# Side-chain replacements in a nanobody against a nuclear transport factor 2 family protein

The target was a nuclear transport factor 2 family protein from Enterobacteriaceae.

Target sequence: MEGALAGVVERYLTMWAGGNSGVVPGLYHPAATLYAPGHCICTGEQDIGAQLSGYRASFADSETQLHHLIVRKDPHEPIRLSLRWSLLTWHDGYGKFGAPTRKPISITGISQLELRDGLIFREYLGIDELAIWSQIVN

Starting nanobody, numbered sequentially: QVQLQESGGGLVQPGGSLRLSCAASGFTISDILMRWYRQAPGEEREFVAFIYRISGSANYADSVKGRFTISRDNGKNTLYLQMNSLKPEDTAVYFCVALDWSVNESWGQGTQVTVSS

Co-folded model of the target and the binder:
Amino acid sequence: MEGALAGVVERYLTMWAGGNSGVVPGLYHPAATLYAPGHCICTGEQDIGAQLSGYRASFADSETQLHHLIVRKDPHEPIRLSLRWSLLTWHDGYGKFGAPTRKPISITGISQLELRDGLIFREYLGIDELAIWSQIVN
Amino acid sequence: QVQLQESGGGLVQPGGSLRLSCAASGFTISDILMRWYRQAPGEEREFVAFIYRISGSANYADSVKGRFTISRDNGKNTLYLQMNSLKPEDTAVYFCVALDWSVNESWGQGTQVTVSS
Repeated sequence: MEGALAGVVERYLTMWAGGNSGVVPGLYHPAATLYAPGHCICTGEQDIGAQLSGYRASFADSETQLHHLIVRKDPHEPIRLSLRWSLLTWHDGYGKFGAPTRKPISITGISQLELRDGLIFREYLGIDELAIWSQIVN
Repeated sequence: QVQLQESGGGLVQPGGSLRLSCAASGFTISDILMRWYRQAPGEEREFVAFIYRISGSANYADSVKGRFTISRDNGKNTLYLQMNSLKPEDTAVYFCVALDWSVNESWGQGTQVTVSS
């Protein structure tokens, strides 16, 4: 994997692992669009950061694992990445999933990224939120 | 099956130091999520510190930042917590916790740390 692409993937996963609030500097293009669960369409770094903070606040200090990475480079097309990843954590914080329950949780995510100028310009994010709620309530 | 054994607790004067160890078996410590927690009498367990598996970066509860250092020795398959500048408020049973990718949570038996003047 090329060094610049490896850097994007590493920063993306680190963003999910926690330790930083908001969006990691130099990750998203200023005009980026995020398509997130629940028909959320977020544009620009501030809106994207706010959307992602709901997950990260609930699950701060997570560990990530990258299961698969597919890289597509076509002539005259944006570089496209497809990632399948997991978070391992505890439900320790207030956020998108209510009051902390302290339960251990595994979260599975699928991300499709399109890059512009080495930055994420478009992202389609899939997170199995029903599975998260099932782990919290059961 | 993950098994955890804490050691290194004891009685120490304020300002003193202790190093806690958590020896692990049944897994490689660099492959799973590990944390230190503590529990004072009559209180809930509280987070103390953890170390990211890949980067090796550490994160700490505000109450211990600058005084405690988490580390690991992969060769000995052991997680450490170096505790400096200990205060009476640090008195607690300290637990090592592991969480594997099957979401199996394992706790050690705990080691008592007592800081008294």

All structures and binding effects described here were predicted by computation, and none was measured in the laboratory.

## Y52E/L99E/E105T

In the starting nanobody, the first template, Tyr52 lay against target Gly18, Leu99 against target Leu88, Thr89, Trp90 and Pro104, and Glu105 hydrogen-bonded to target Trp90. The mutant ranked far worse and could not be placed reliably. Burying a carboxylate in the largely nonpolar patch beneath Leu99 was probably costly, although all three replacements may have contributed.

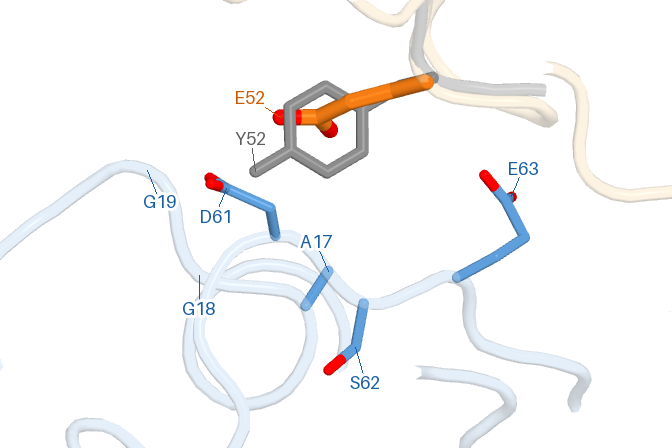
Y52E near target Gly18 and Asp61, overlaid on the earlier pose, with the old side chain gray, the new one orange and target residues blue. These views use one predicted model apiece and draw its polar contacts as dashes; the text follows the consensus of the predictions, so the two can differ.

## R35W/W101I/V103M

Binder Arg35 rested on target Trp90 and formed a salt bridge with Asp92. In CDR3, Trp101 covered two target strands, Glu63 to Gln65 and Ser86 to Leu88, while Val103 met target Pro104 to Ser106. The calculation strongly disfavored this combination and gave no dependable pose. Losing both a charge pair and a broad aromatic contact was a plausible cause.

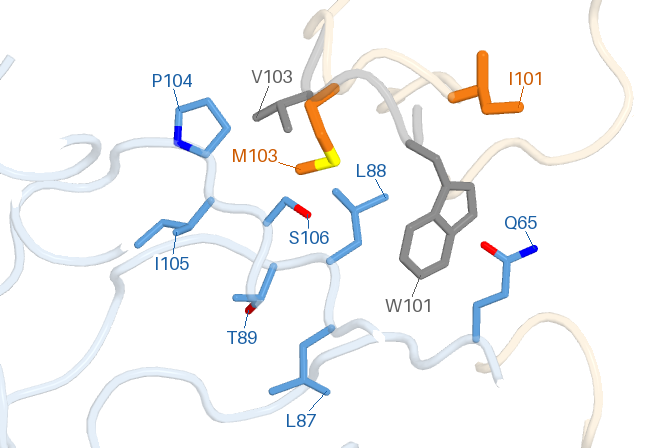
W101I/V103M overlaid on the earlier pose, near target Leu88 and Pro104.

## R53W/N59S/W101A

Binder Arg53 paired with target Glu63 and hydrogen-bonded to the Thr64 backbone, Asn59 grazed target Asp61, and Trp101 spanned the two strands. The modelled interaction became much weaker, with no convincing arrangement. Alanine could hardly fill the space of an indole, and tryptophan could not supply arginine's charge.

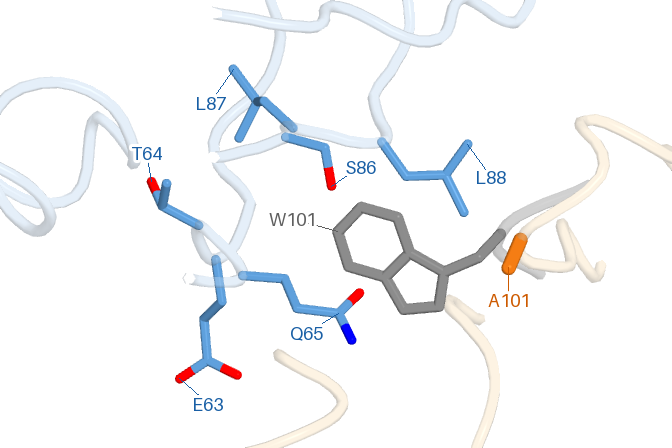
W101A beside target Glu63 to Gln65 and Ser86 to Leu88.

## I32L/D100S/W101F

Binder Ile32 had no persistent target contact, and Asp100 only brushed target Leu88, next to the patch under Trp101. This mutant ranked better and became the template.

Phe101 touched the same six target residues as the tryptophan and added a hydrogen bond from its backbone to Glu63. The framework joined in, with Tyr37 bonding to the backbone of target Arg102 and Phe47 lying against that residue. Binder Phe50 exchanged target Asp61 for Asp92, while Leu33 and Arg53 lost their packing against target Glu63. A smaller ring, or one less negative charge near Glu63, may have let the nanobody settle differently, but the effects could not be separated.

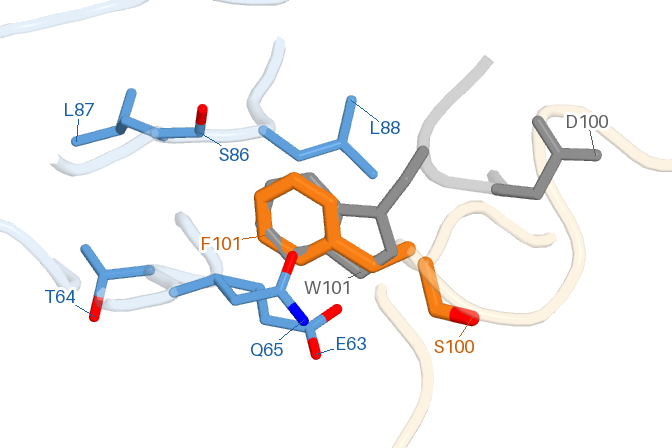
W101F and D100S with target Glu63, Gln65 and Leu88.

## L33W/R53L/N59Y

In the new template, Leu33 touched target Asp61, Ser62 and Trp90, Arg53 hydrogen-bonded to target Asp61 and Ser62, and Asn59 bonded to target Arg102. The replacements were predicted to destabilize the complex greatly. The nanobody adopted another pose, with Trp33 on target Ala6, Val9, Leu66 and Leu69, Trp33 and the Leu53 backbone bonded to target Glu10, and Tyr59 along target Glu63 to Gln65. Extra bulk at position 33 and the missing arginine may have undermined the original fit.

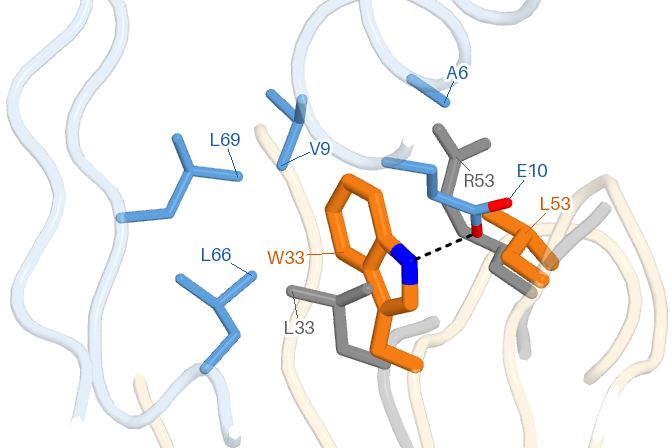
L33W/R53L near target Ala6, Glu10 and Leu66, with the old binder overlaid on the new pose.

## T28P/I54V/A58G

None of these binder residues, Thr28 in CDR1 and Ile54 and Ala58 in CDR2, touched the target consistently. The modelled interface improved, and all three replacements were carried forward into the template. The new residues made no lasting contacts either, and binder Asn59 lost its bond to target Arg102, so the contacts did not explain the gain. Proline restricts a backbone and glycine frees it, which made an effect on loop shape conceivable.

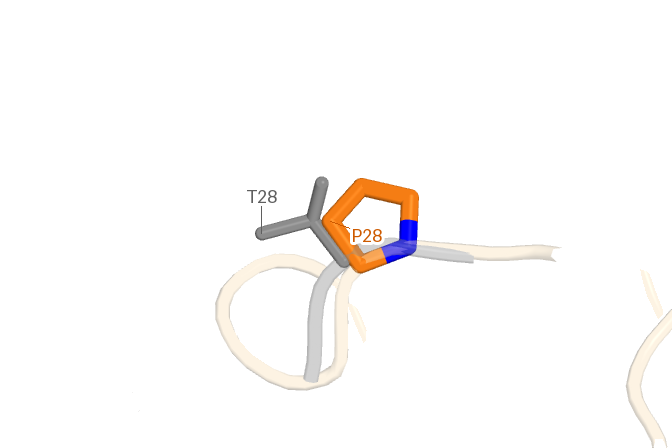
T28P, with no target residue near enough to be drawn.

## V54I/F101W/N104R

Binder Phe101 lay across the two target strands, whereas Val54 and Asn104 had no regular partners. The modelled interaction got weaker. Trp101 added a bond to the target Glu63 backbone but no longer packed against Thr64, and Ile54 and Arg104 found no partners. Binder Leu33 gained contact with target Trp90 as Tyr52 lost target Gly19. The larger ring may have fitted less well.

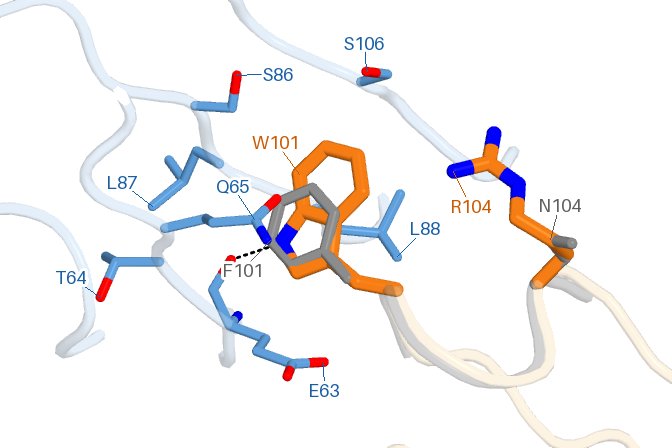
F101W/N104R near target Glu63, Leu88 and Ser106.

## R35K/Y52Q/F101Y

In the template, Arg35 held target Trp90 and Asp92, Tyr52 covered target Gly19, Ala60 and Asp61, and Phe101 occupied the strand patch. This mutant was heavily disfavored by the calculation.

Lys35 kept the salt bridge, and Tyr101 added hydrogen bonds to target Ser86 and the Leu87 and Leu88 backbone. Gln52, however, scarcely reached target Asp61, and despite gains elsewhere, binder Tyr37 and Phe50 lost their packing on target Trp90 and Asp92, respectively. The new bonds perhaps failed to repay the lost aromatic packing and the cost of stripping water from a hydroxyl.

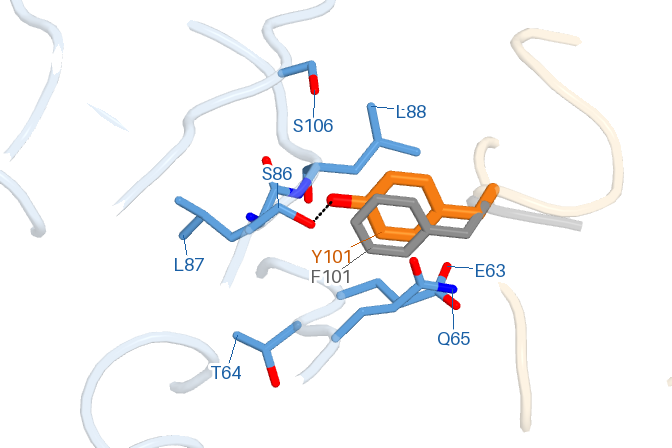
F101Y beside target Glu63 and Ser86 to Leu88.

## S55T/G58A/F101W

Binder Ser55 and Gly58 lacked stable target contacts, while Phe101 bridged the strands. The modelled interface deteriorated sharply. Trp101 again gave up target Thr64, binder Leu99 lost target Thr89, and Thr55 and Ala58 remained uninvolved. These modest changes did not account for so large a drop, and removing the glycine may have mattered too.

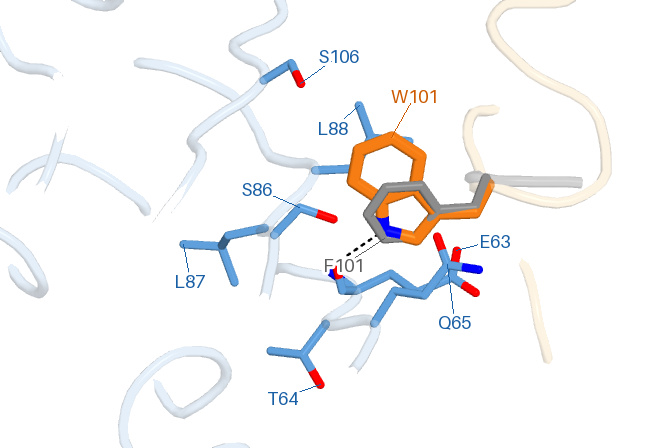
F101W with target Glu63, Thr64 and Leu88.

## R35V/I51H/Y52K

Binder Arg35 paired with target Asp92, Ile51 skimmed target Asp61, and Tyr52 leaned on the target loops at Gly19, Ala60 and Asp61. The result ranked far below the template and had no trustworthy pose. Valine could not form the salt bridge, and lysine probably made a poor substitute for the flat tyrosine ring.

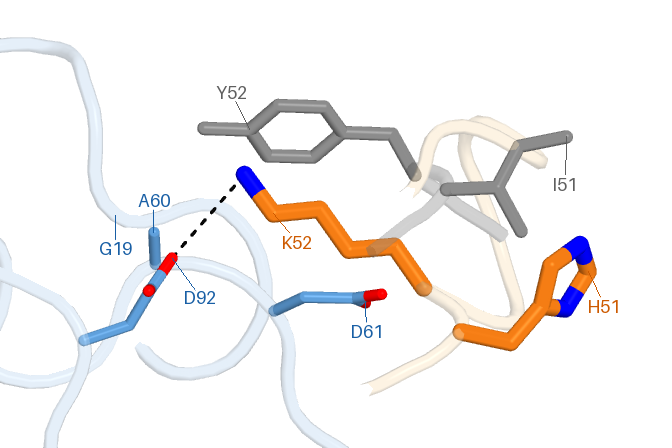
Y52K and I51H near target Gly19, Ala60 and Asp61.

## R35T/F50L/N59W

Alongside the Arg35 salt bridge, binder Phe50 contacted target Ala60 and Asp92, and Asn59 just reached target Arg102. A large destabilization was predicted, and the binding geometry was left unresolved. Shortening both side chains that met target Asp92 likely removed support from that edge of the site.

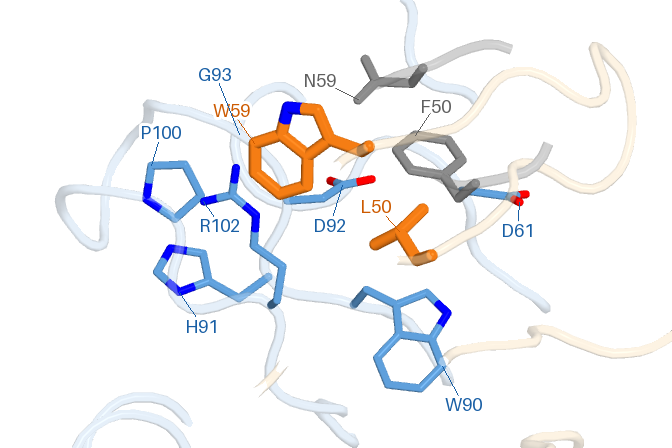
F50L/N59W near target Trp90, Asp92 and Arg102.

## L33I/Y52F/N59A

Binder Leu33 sat on target Asp61 and Ser62, Tyr52 on the adjoining loop surface, and Asn59 at the fringe of target Arg102. The modelled interaction weakened greatly, and no reliable pose emerged. With no contacts to inspect, it was unclear why such mild replacements cost so much, though leucine's shape or tyrosine's hydroxyl may have been important.

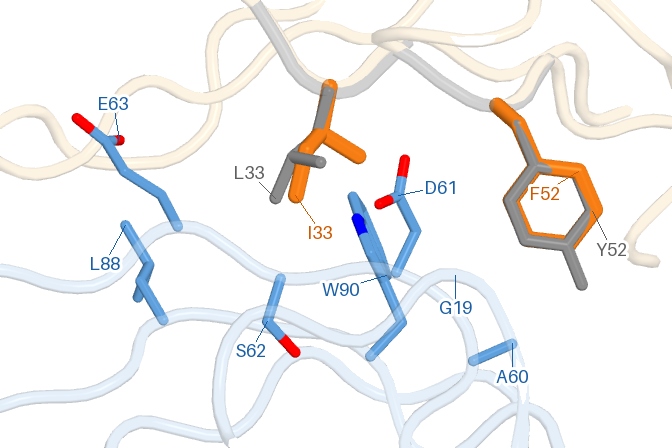
L33I/Y52F overlaid on the earlier pose, near target Gly19, Asp61 and Ser62.

## S55T/S100D/F101W

Binder Ser55 had no steady partner, Ser100 lightly touched target Glu63 and Leu88, and Phe101 bonded through its backbone to Glu63. The mutant ranked much worse. Trp101 covered the same patch without that bond, and Asp100 grazed only target Leu88. Binder Tyr37 lost target Trp90 and Arg102, and Leu33 resumed its starting contacts. Restoring the original CDR3 pair seemed to undo the seating that had engaged the framework.

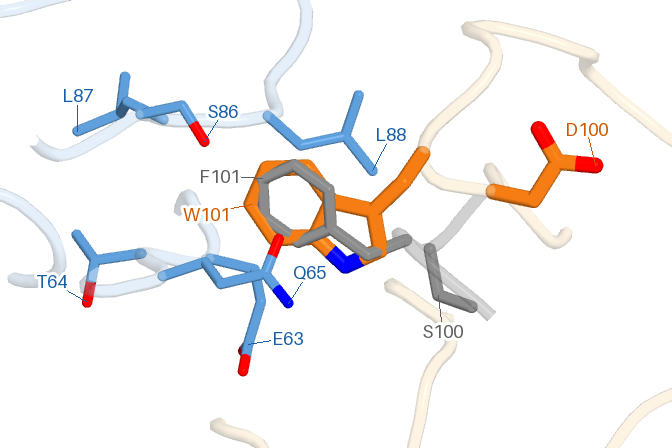
F101W and S100D beside target Glu63, Gln65 and Leu88.

## N59E/L99V/S100Y

Binder Leu99 lay along target Leu88, Thr89 and Trp90, while Asn59 and Ser100 made only glancing contacts. The calculation strongly disfavored the mutant and could not position it with confidence. Valine may have been too short for that strand, or tyrosine too bulky beside it.

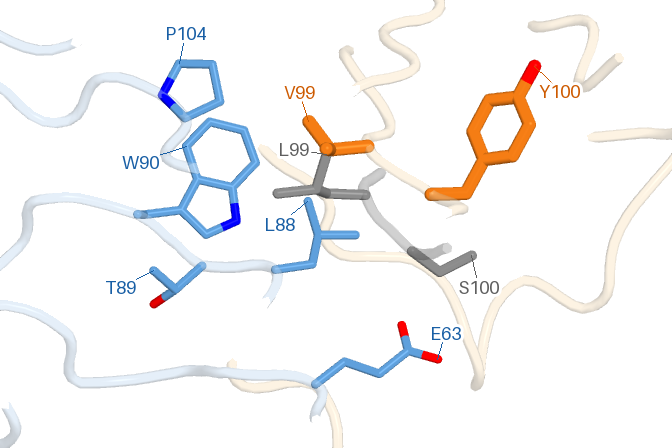
L99V/S100Y near target Glu63, Leu88 and Trp90.

## F50L/Y52K/L99I

Binder Phe50 and Tyr52 shared target Ala60 among their loop contacts, and Leu99 covered target Leu88 to Trp90. The modelled interface deteriorated severely. Leu50 retained only target Asp92 and Lys52 only Asp61, while Ile99 lost target Thr89 and binder Val97 left target Trp90. Thinner packing at all three positions was the likely cause.

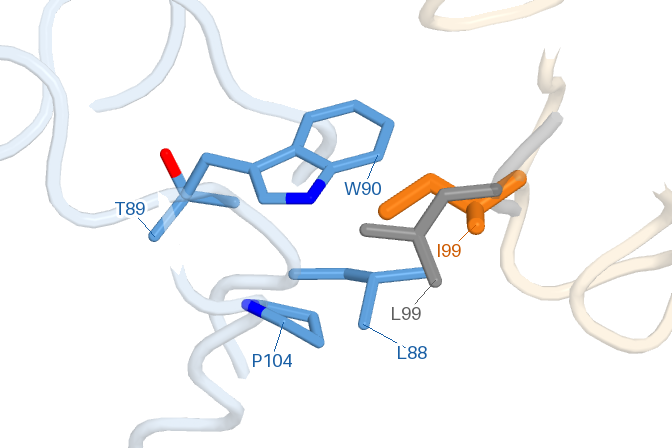
L99I beside target Leu88, Thr89 and Trp90.

## The final design and what the target asked of it

The best design was T28P/I32L/I54V/A58G/D100S/W101F. It ranked far better than the starting nanobody, and its interface was predicted with moderate confidence.

Final sequence: QVQLQESGGGLVQPGGSLRLSCAASGFPISDLLMRWYRQAPGEEREFVAFIYRVSGSGNYADSVKGRFTISRDNGKNTLYLQMNSLKPEDTAVYFCVALSFSVNESWGQGTQVTVSS

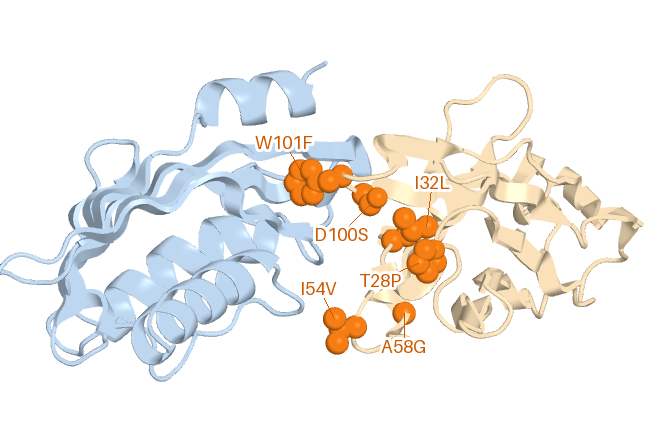
The final complex, with the target pale blue, the binder pale orange and side chains that differ from the start as orange spheres.

Because replacements always came in threes, preferences at single positions remained inferences. On the target strands, the predictions favored closely fitted nonpolar side chains: binder Phe101 across Glu63 to Gln65 and Ser86 to Leu88, and binder Leu99 and Val97 at Trp90, with a small, neutral residue at binder position 100. Around the target loops, they favored binder Arg35 paired with Asp92, aromatic Phe50 and Tyr52, and Leu33 and hydrogen-bonding Arg53 at target Asp61 and Ser62. Framework Tyr37 and Phe47 completed the site at target Arg102, while binder Pro28, Val54 and Gly58 were favored as a group without steady contacts.

The calculation disfavored mutants that replaced binder Arg35, Tyr52 or Leu99, even conservatively, or enlarged Phe101 to tyrosine or tryptophan. Preserved packing was a better guide to predicted binding than extra hydrogen bonds.